Substitutions in a minibinder against a Ruminococcus cytidine deaminase family protein

Our target was a cytidine deaminase family protein from Ruminococcus: MDKEWEKLYVEACRLQGEKKLSKYMKVGSVAAAILTTNGNIYSGVSLANSCAVGLCAERNAIGTMLTNGETEISRIIAVKDNGRIINPCGVCQECMCQLGAYSKNIKIMMSNHEVRTLSELINEWWGNQSDE

The starting design was an 80-residue minibinder: GDDYDEDFVRMMIRIMRKYKDDPDFEEFFTERMTQMVSKYKKSDPEKAKKLVEKMLEYFKDNDGKDDEEAIKIMKKLLNN

Predicted starting complex, target first:
Amino acid sequence: MDKEWEKLYVEACRLQGEKKLSKYMKVGSVAAAILTTNGNIYSGVSLANSCAVGLCAERNAIGTMLTNGETEISRIIAVKDNGRIINPCGVCQECMCQLGAYSKNIKIMMSNHEVRTLSELINEWWGNQSDE
Amino acid sequence: GDDYDEDFVRMMIRIMRKYKDDPDFEEFFTERMTQMVSKYKKSDPEKAKKLVEKMLEYFKDNDGKDDEEAIKIMKKLLNN
Repeated sequence: MDKEWEKLYVEACRLQGEKKLSKYMKVGSVAAAILTTNGNIYSGVSLANSCAVGLCAERNAIGTMLTNGETEISRIIAVKDNGRIINPCGVCQECMCQLGAYSKNIKIMMSNHEVRTLSELINEWWGNQSDE
Repeated sequence: GDDYDEDFVRMMIRIMRKYKDDPDFEEFFTERMTQMVSKYKKSDPEKAKKLVEKMLEYFKDNDGKDDEEAIKIMKKLLNN
């Protein structure tokens, strides 16, 4: 990993830590960190909820980025307990695809510590269809 | 033992050693590590102690020139 990936890893590990907020909600079992194309870092923790209310750490981090007026992810990493890197789930991959055409170039740290682009994970994304 | 804790400690030490001559990264790393250990001390004090002790043990087993600074940071974390 290069310096920027290791900053993101350390940031995500800082935030990760499962905490039971109520009998309905756990927070922080996963944490994610994003490097934007402007060089800013945003992060978020997971919400694990009853009744399918939950929010992935990646989507929470994306929401924070968007709230701060930035829309373009350069790199994203997510970690669980003991600093283990995890792959983004299908819902998180779909969320990233919907950010815009640039999203194909988003770099993702995979659980095997290799970097993949979003386009390598999703080749036949439904939104690539023409509006004919 | 707990193989995941050893892998995590090894990764953090590798990162610190790799950037020992980069003061901006060292400041970033120290701040984040302090916050992380403080969080564990609140939620799981035994895990926090074990984590820091494993880090100190790992530094003692290696002859790296950056060990003095890392040991100072780890001792500070234990005393808080």

All the structures and binding effects here were computed rather than measured.

The first variant carried Tyr40Arg, and it was predicted to be a stronger hit than the starting design. On the binder's second helix, tyrosine had only grazed the target's Gln16. Arginine, long and flexible, made a hydrogen bond to it, which plausibly outweighed the bond lost between the binder's Lys39 and the backbone of target Arg14. This became the running best.

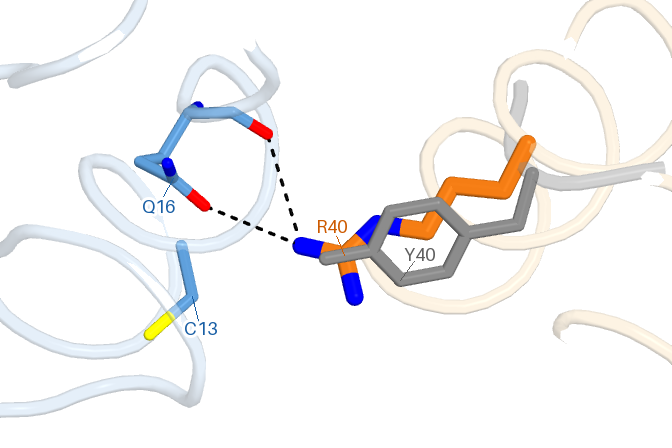
Here is Tyr40Arg, with the old side chain gray, the new one orange, and the target's Cys13 and Gln16 blue. Throughout, dashed lines are the polar contacts of just the one model drawn; a bond that most other predictions lack is treated as absent in the text.

In simulations of the complex, the variant with Gln35Asp and Lys39Arg was predicted to bind more favorably than the running best. Also on the second helix, Asp35 replaced glutamine's hydrogen bond to target Arg14 with a salt bridge. That may have helped, but the other changes looked costly: Arg39 gave up a bond to the backbone of target Leu15 and brought positive charge near target Arg14, while the binder's own Arg14 lost its salt bridge to target Glu6. Both substitutions were carried forward.

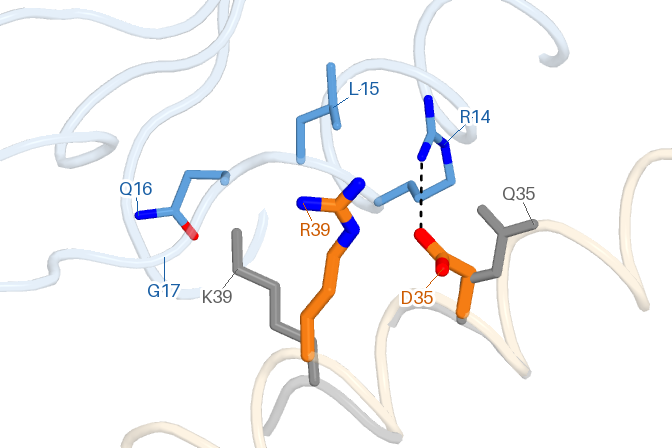
Gln35Asp and Lys39Arg appear beside the target's Arg14, Leu15, Gln16 and Gly17.

All told, the Phe8Tyr and Asp22Arg variant was predicted to bind far more weakly. No reliable complex emerged, so we can only reason from the old contacts. Phe8, on the first helix, had rested against the target's Cys13, Asn82 and Gly83, and the loop residue Asp22 had paired with target Lys3. An awkward hydroxyl, a reversed charge or both could have been responsible.

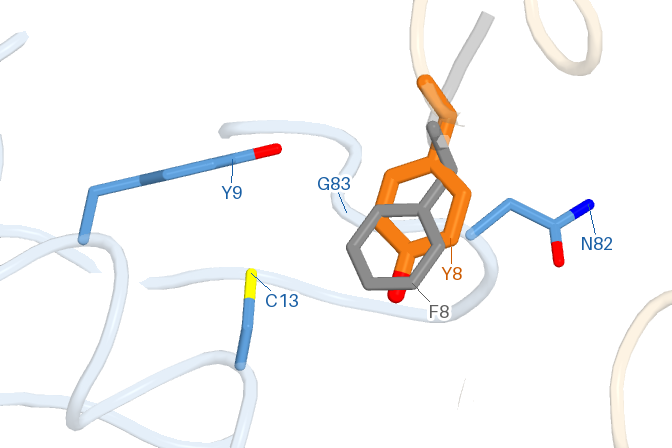
Phe8Tyr is shown with the target's Tyr9, Cys13, Asn82 and Gly83.

Computationally, the binder carrying Tyr4Phe and Phe28Arg bound very unfavorably compared with the running best, and its placement was uncertain. Tyr4 had touched target Asn82, while Phe28, on the second helix, had covered the target's Lys7, Val10 and Ile41. Arginine would seem ill suited to a greasy patch beside a lysine, though its effect was not isolated.

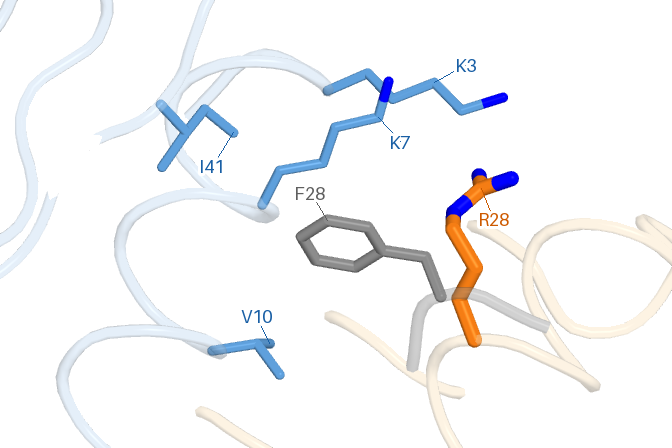
Here we see Phe28Arg with the target's Lys3, Lys7, Val10 and Ile41.

With Asp5Glu, Met11Arg and Asp35His in place, the binder outperformed the running best in the predictions. On the first helix, Arg11 kept methionine's contact with target Tyr9 and added hydrogen bonds to that tyrosine and to the backbone of target Gly83. Position 5 still only brushed target Asn82, and His35 lay against target Arg14 without the salt bridge. Meanwhile, the binder's Arg39 gained bonds to the target backbone at Arg14 and Gln16, although Met12 lost some packing. The new hydrogen bonds offer a likely explanation, but the three substitutions share the credit, and all were kept.

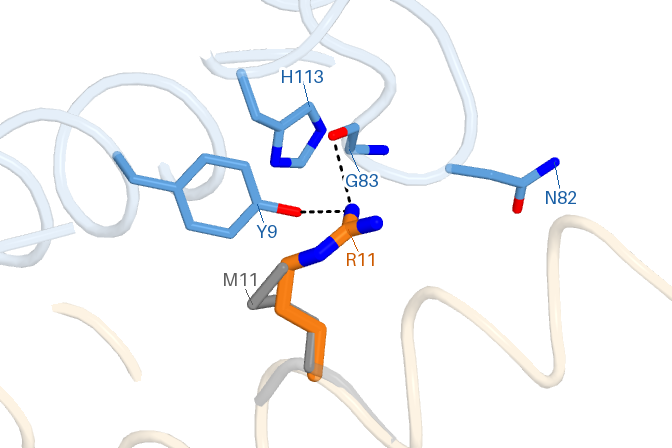
Met11Arg is drawn with the target's Tyr9, Asn82, Gly83 and His113.

The Asp7Arg and Arg32Ala variant was modelled as binding about as tightly as the running best, which stayed unchanged. Position 7 made no lasting target contact either way. On the second helix, Ala32 gave up arginine's salt bridge to target Glu11 and its contact with target Val10, but also removed a positive charge beside target Arg14. Those effects may have cancelled.

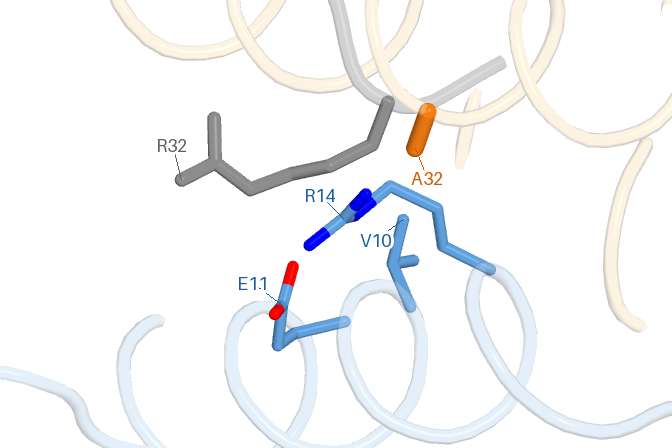
Arg32Ala appears with the target's Val10, Glu11 and Arg14.

The binder with Phe8Tyr and Phe25Met was a much weaker predicted hit than the running best. Tyr8 kept the same partners, and Met25, on the second helix, still lay along the target's Lys3 and Lys7. Target Val10 lost contact with the binder's Phe28 and gained it with Met12. These modest shifts do not readily explain so large a drop.

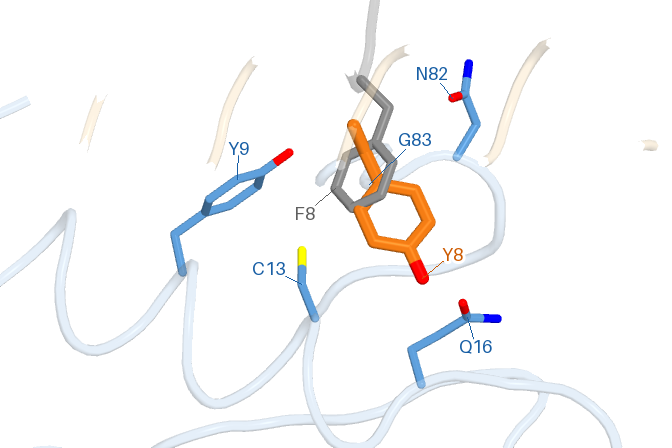
This view shows Phe8Tyr with the target's Tyr9, Cys13, Gln16, Asn82 and Gly83.

In simulations, the Tyr19Leu and Phe28His variant was predicted to bind far less favorably than the running best. Tyr19, on the first helix, had nestled against the target's Lys3 and Glu6, hydrogen bonding to the Lys3 backbone and to Glu6. Leucine kept none of this. His28 bonded to the backbone of target Lys7 but let go of Val10 and Ile41. A new salt bridge from the binder's Asp24 to that lysine apparently could not compensate.

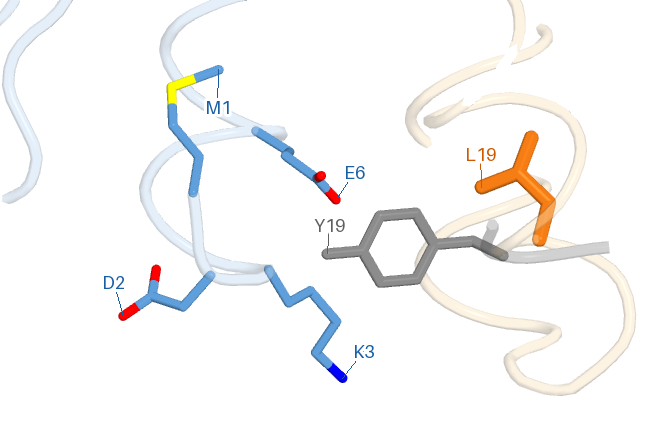
Tyr19Leu is shown beside the target's Met1, Asp2, Lys3 and Glu6.

Taken together, Arg11Phe and Met12Ile gave a variant expected to bind more weakly. Phe11 leaned on the target's Met1 and Tyr9, but its ring could not supply arginine's hydrogen bonds to Tyr9 and Gly83. Position 12 made only glancing contact before and after, so the lost bonds seem the likelier cause.

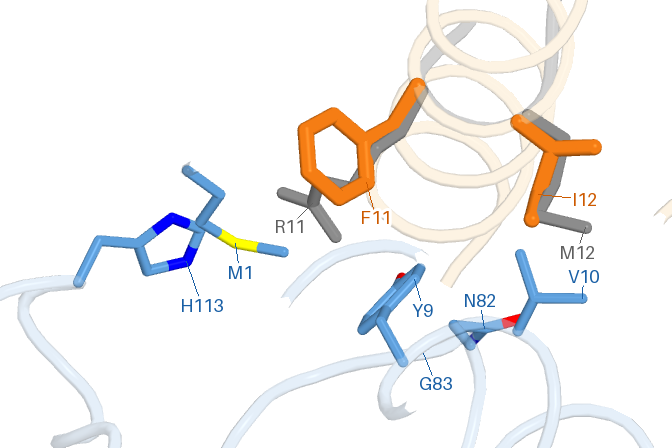
Arg11Phe and Met12Ile appear with target residues including Met1, Tyr9, Val10 and Gly83.

Computationally, the binder carrying Arg32His and His35Glu bound unfavorably compared with the running best. His32 traded the salt bridge to target Glu11 for a hydrogen bond, while Glu35 formed a salt bridge with target Arg14. Elsewhere, the binder's Arg40 took over from Arg39 in bonding to target Gln16, and Phe28 left target Ile41. This mixture gives no clear cause, but an acid facing Arg14 did not guarantee a gain.

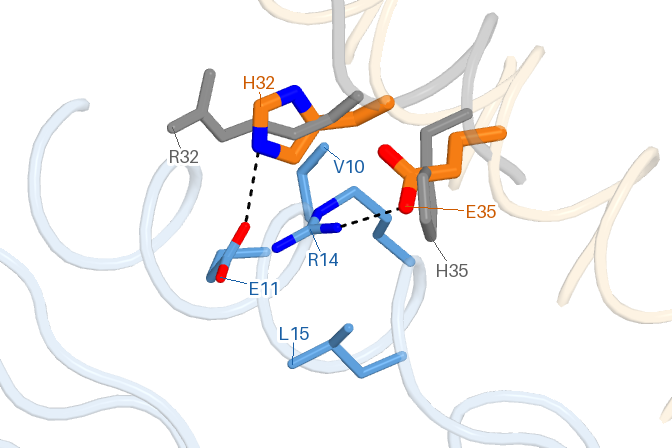
Here are Arg32His and His35Glu with the target's Val10, Glu11, Arg14 and Leu15.

With Arg14Lys and Ile15Tyr in its first helix, the binder was predicted to fall far short of the running best. Its position 14 had no stable target contact before or after. Tyr15 met the target's Glu6, Tyr9 and Val10 just as isoleucine had, so the contacts leave the loss unexplained. Perhaps the larger ring fitted that space poorly.

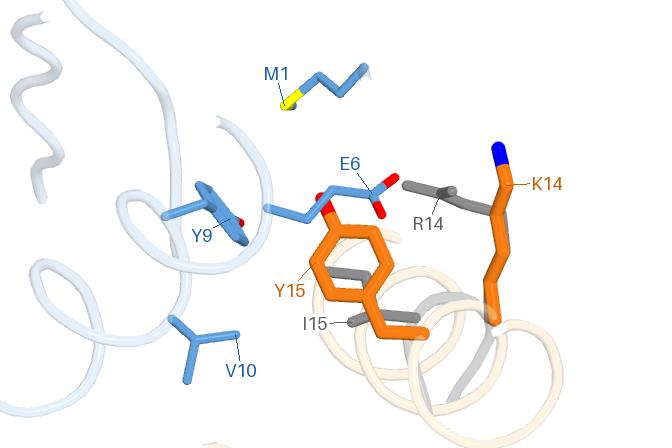
Arg14Lys and Ile15Tyr are drawn with the target's Met1, Glu6, Tyr9 and Val10.

The variant with Phe8His, Asp22Glu and Arg32Leu was modelled as binding far less tightly than the running best, with no trustworthy arrangement on the target. It put a more polar ring where Phe8 had met target Cys13, lengthened the acid that had paired with target Lys3, and removed the charge that had paired with target Glu11. We cannot separate these effects.

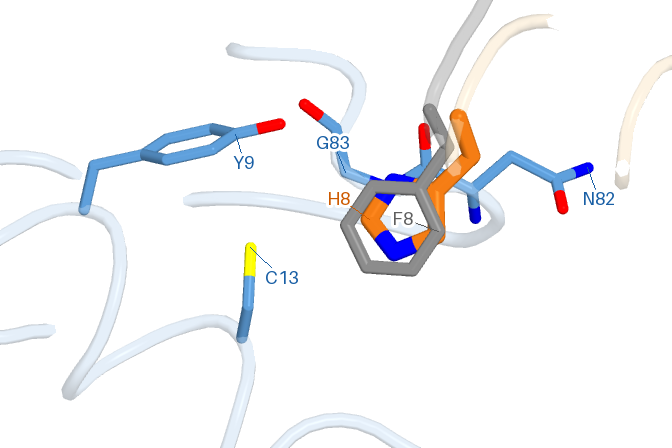
Phe8His, with the variant laid onto the earlier design's pose, appears beside the target's Tyr9, Cys13, Asn82 and Gly83.

The binder with Ile15Arg, Phe25His and Arg32Lys was a far weaker computed hit than the running best, and its new contacts could not be established. Lys32 preserved a positive charge, but Arg15 introduced one where isoleucine had sat against the target's Tyr9 and Val10. His25 offered a less greasy surface to the target's Lys3 and Lys7. Disrupted hydrophobic packing is a reasonable guess.

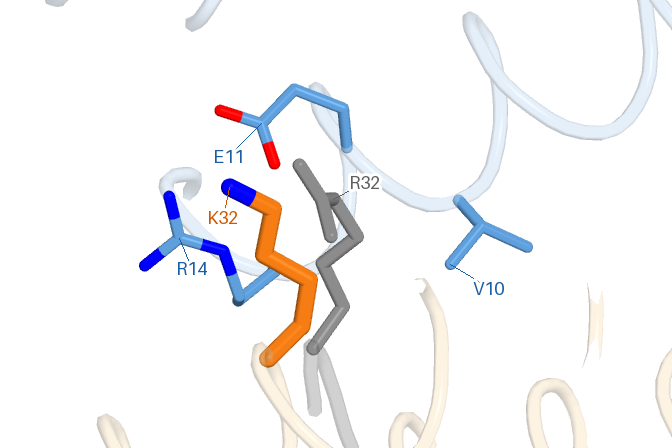
Arg32Lys is shown with the target's Val10, Glu11 and Arg14.

In simulations, the Val9Ala variant was predicted to bind less favorably than the running best. Neither side chain held a contact with the target, and the binder's Arg11 and Met12 actually gained contacts, so the interface does not explain this. Valine may have helped support the first helix within the binder's own fold.

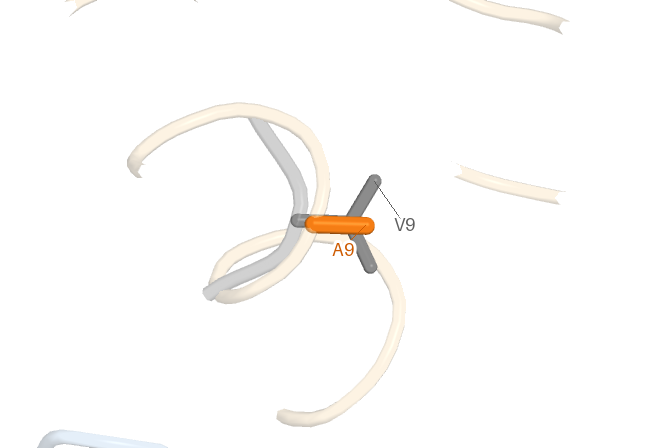
This is Val9Ala, with no target residue near enough to draw.

All told, the Ile71Glu variant was predicted to bind more weakly. Position 71 lay on the fourth helix, away from the target, and the only contact changes were gains by the binder's Met12 against the target's Tyr9 and Cys13. Any explanation is indirect, but replacing a hydrophobic side chain with a charge might have unsettled the fold.

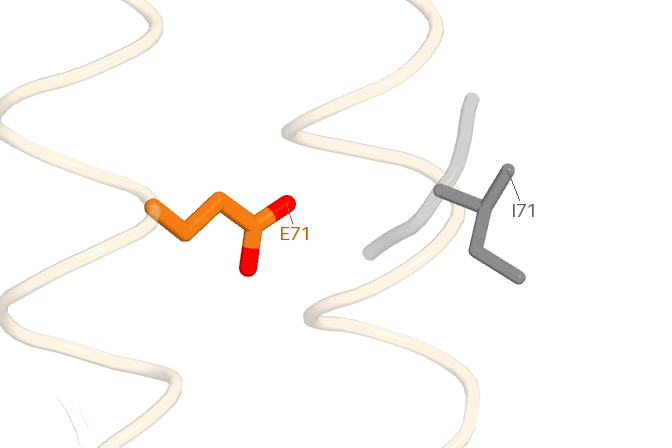
Ile71Glu is shown with the old binder laid onto the new pose and no target residue close enough to draw.

Computationally, the binder carrying Tyr19Phe and Phe25Val bound very unfavorably compared with the running best, and no dependable pose was found. Phe19 lacked the hydroxyl for hydrogen bonding to the target's Lys3 and Glu6, and Val25 lacked the ring that had spanned Lys3 and Lys7. Together they may have loosened the hold on that end of the target helix.

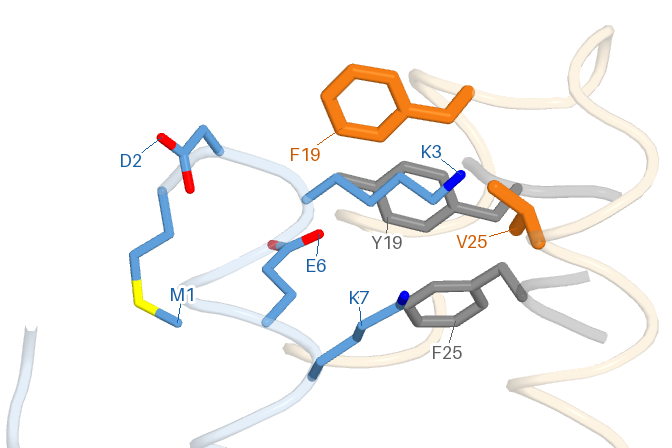
Tyr19Phe and Phe25Val, overlaid on the earlier design's pose, appear with the target's Met1, Asp2, Lys3, Glu6 and Lys7.

With Arg32Ala alone in place, the binder matched the running best in predicted binding, and the substitution was not kept. Alanine again touched only target Arg14, while the binder's Phe28 exchanged target Ile41 for Glu11. Arginine's salt bridge thus seemed dispensable, perhaps because nearby repulsion offset it.

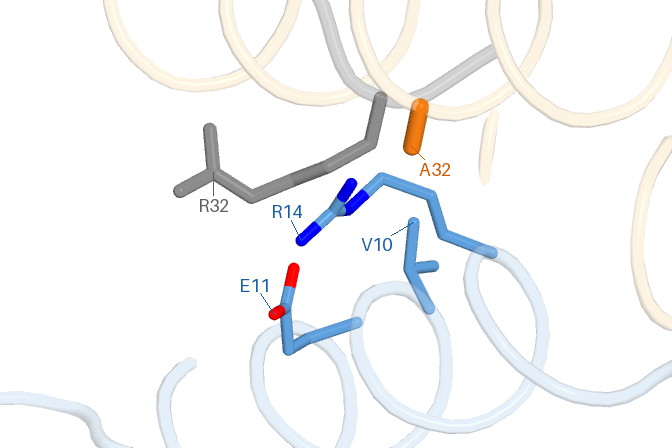
Here is Arg32Ala beside the target's Val10, Glu11 and Arg14.

The variant with Tyr19Phe alone was predicted to bind less tightly than the running best. The ring still rested on the target's Lys3 and Glu6, but its hydrogen bonds were gone, and extra packing by the binder's Met12 and Phe25 did not make up the difference. Because only the hydroxyl was removed, this points fairly directly to its value.

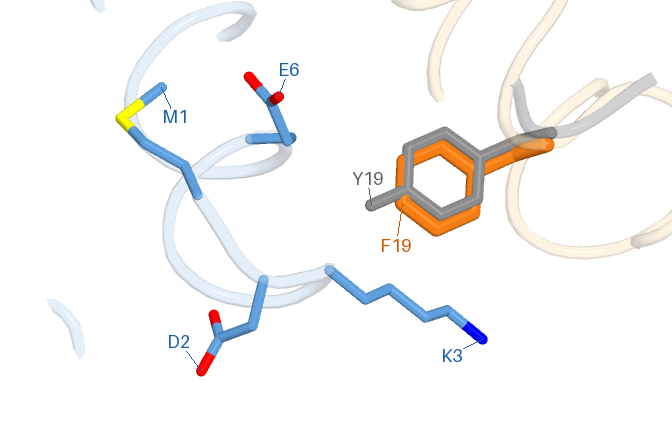
Tyr19Phe is drawn with the target's Met1, Asp2, Lys3 and Glu6.

The binder with Gly1Ser, Phe8Leu and Phe28Met was a much weaker predicted hit than the running best. Ser1 merely skimmed target Asn82. Leu8 kept that asparagine but lost the target's Cys13 and Gly83, and Met28 kept target Lys7 but lost Val10 and Ile41. Hydrogen bonds from Tyr19 to target Glu6 and from Arg39 to target Gln16 also disappeared. Hydrophobic side chains without the broad rings apparently covered too little surface.

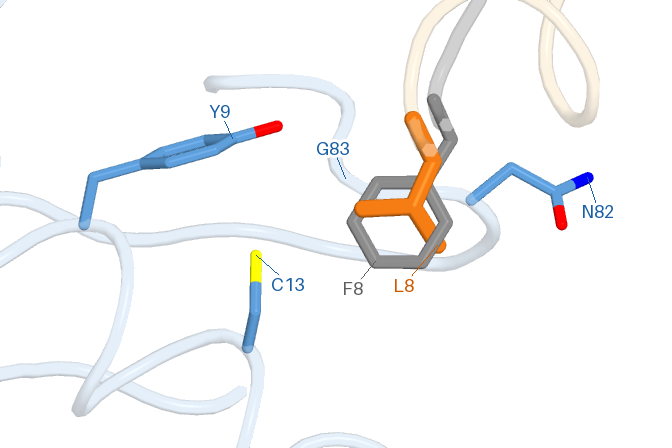
Phe8Leu appears with the target's Tyr9, Cys13, Asn82 and Gly83.

The overall best, then, was the fifth variant, predicted to bind far better than the start. It differed from the starting design by Asp5Glu, Met11Arg, Gln35His, Lys39Arg and Tyr40Arg.

Its sequence was: GDDYEEDFVRRMIRIMRKYKDDPDFEEFFTERMTHMVSRRKKSDPEKAKKLVEKMLEYFKDNDGKDDEEAIKIMKKLLNN

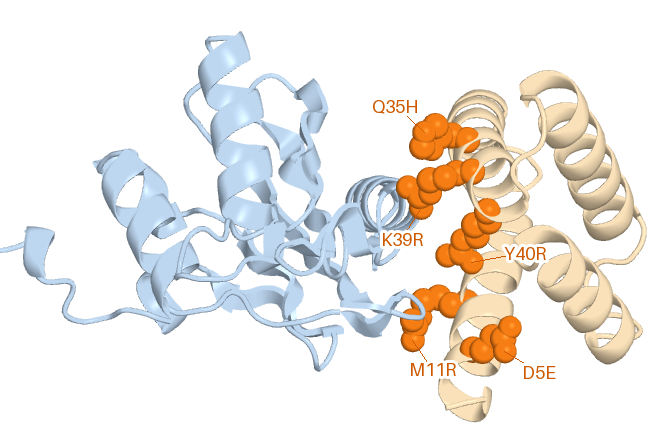
The whole final complex is shown with the target pale blue, the binder pale orange, and the side chains that differ from the start as orange spheres.

So what did this target want? The predictions favored a hydrophobic face formed by the binder's first two helices, with Phe8 against target Cys13, Ile15 against target Tyr9 and Val10, and Phe25 and Phe28 along the target's Lys3, Lys7 and Val10. Every variant that altered one of those four binder residues fared far worse, though always with other substitutions present.

Around that face, they favored hydrogen bond donors: tyrosine at binder position 19 most clearly, and probably arginine at 11, reaching target Tyr9 and Gly83, and at 39, reaching the target backbone from Arg14 to Gln16. Arg40 helped when introduced, although its bond did not persist in the best design. The binder's Lys18 and Asp22 supplied opposite charges to the target's Glu6 and Lys3, but neither was tested alone. Position 32 tolerated alanine, and the best design did without an acid at 35.

The predictions argued against removing the Tyr19 hydroxyl, against adding charge to the hydrophobic face or reshaping its side chains, and against assuming that binder residues away from the interface, such as Val9 and Ile71, were free to change.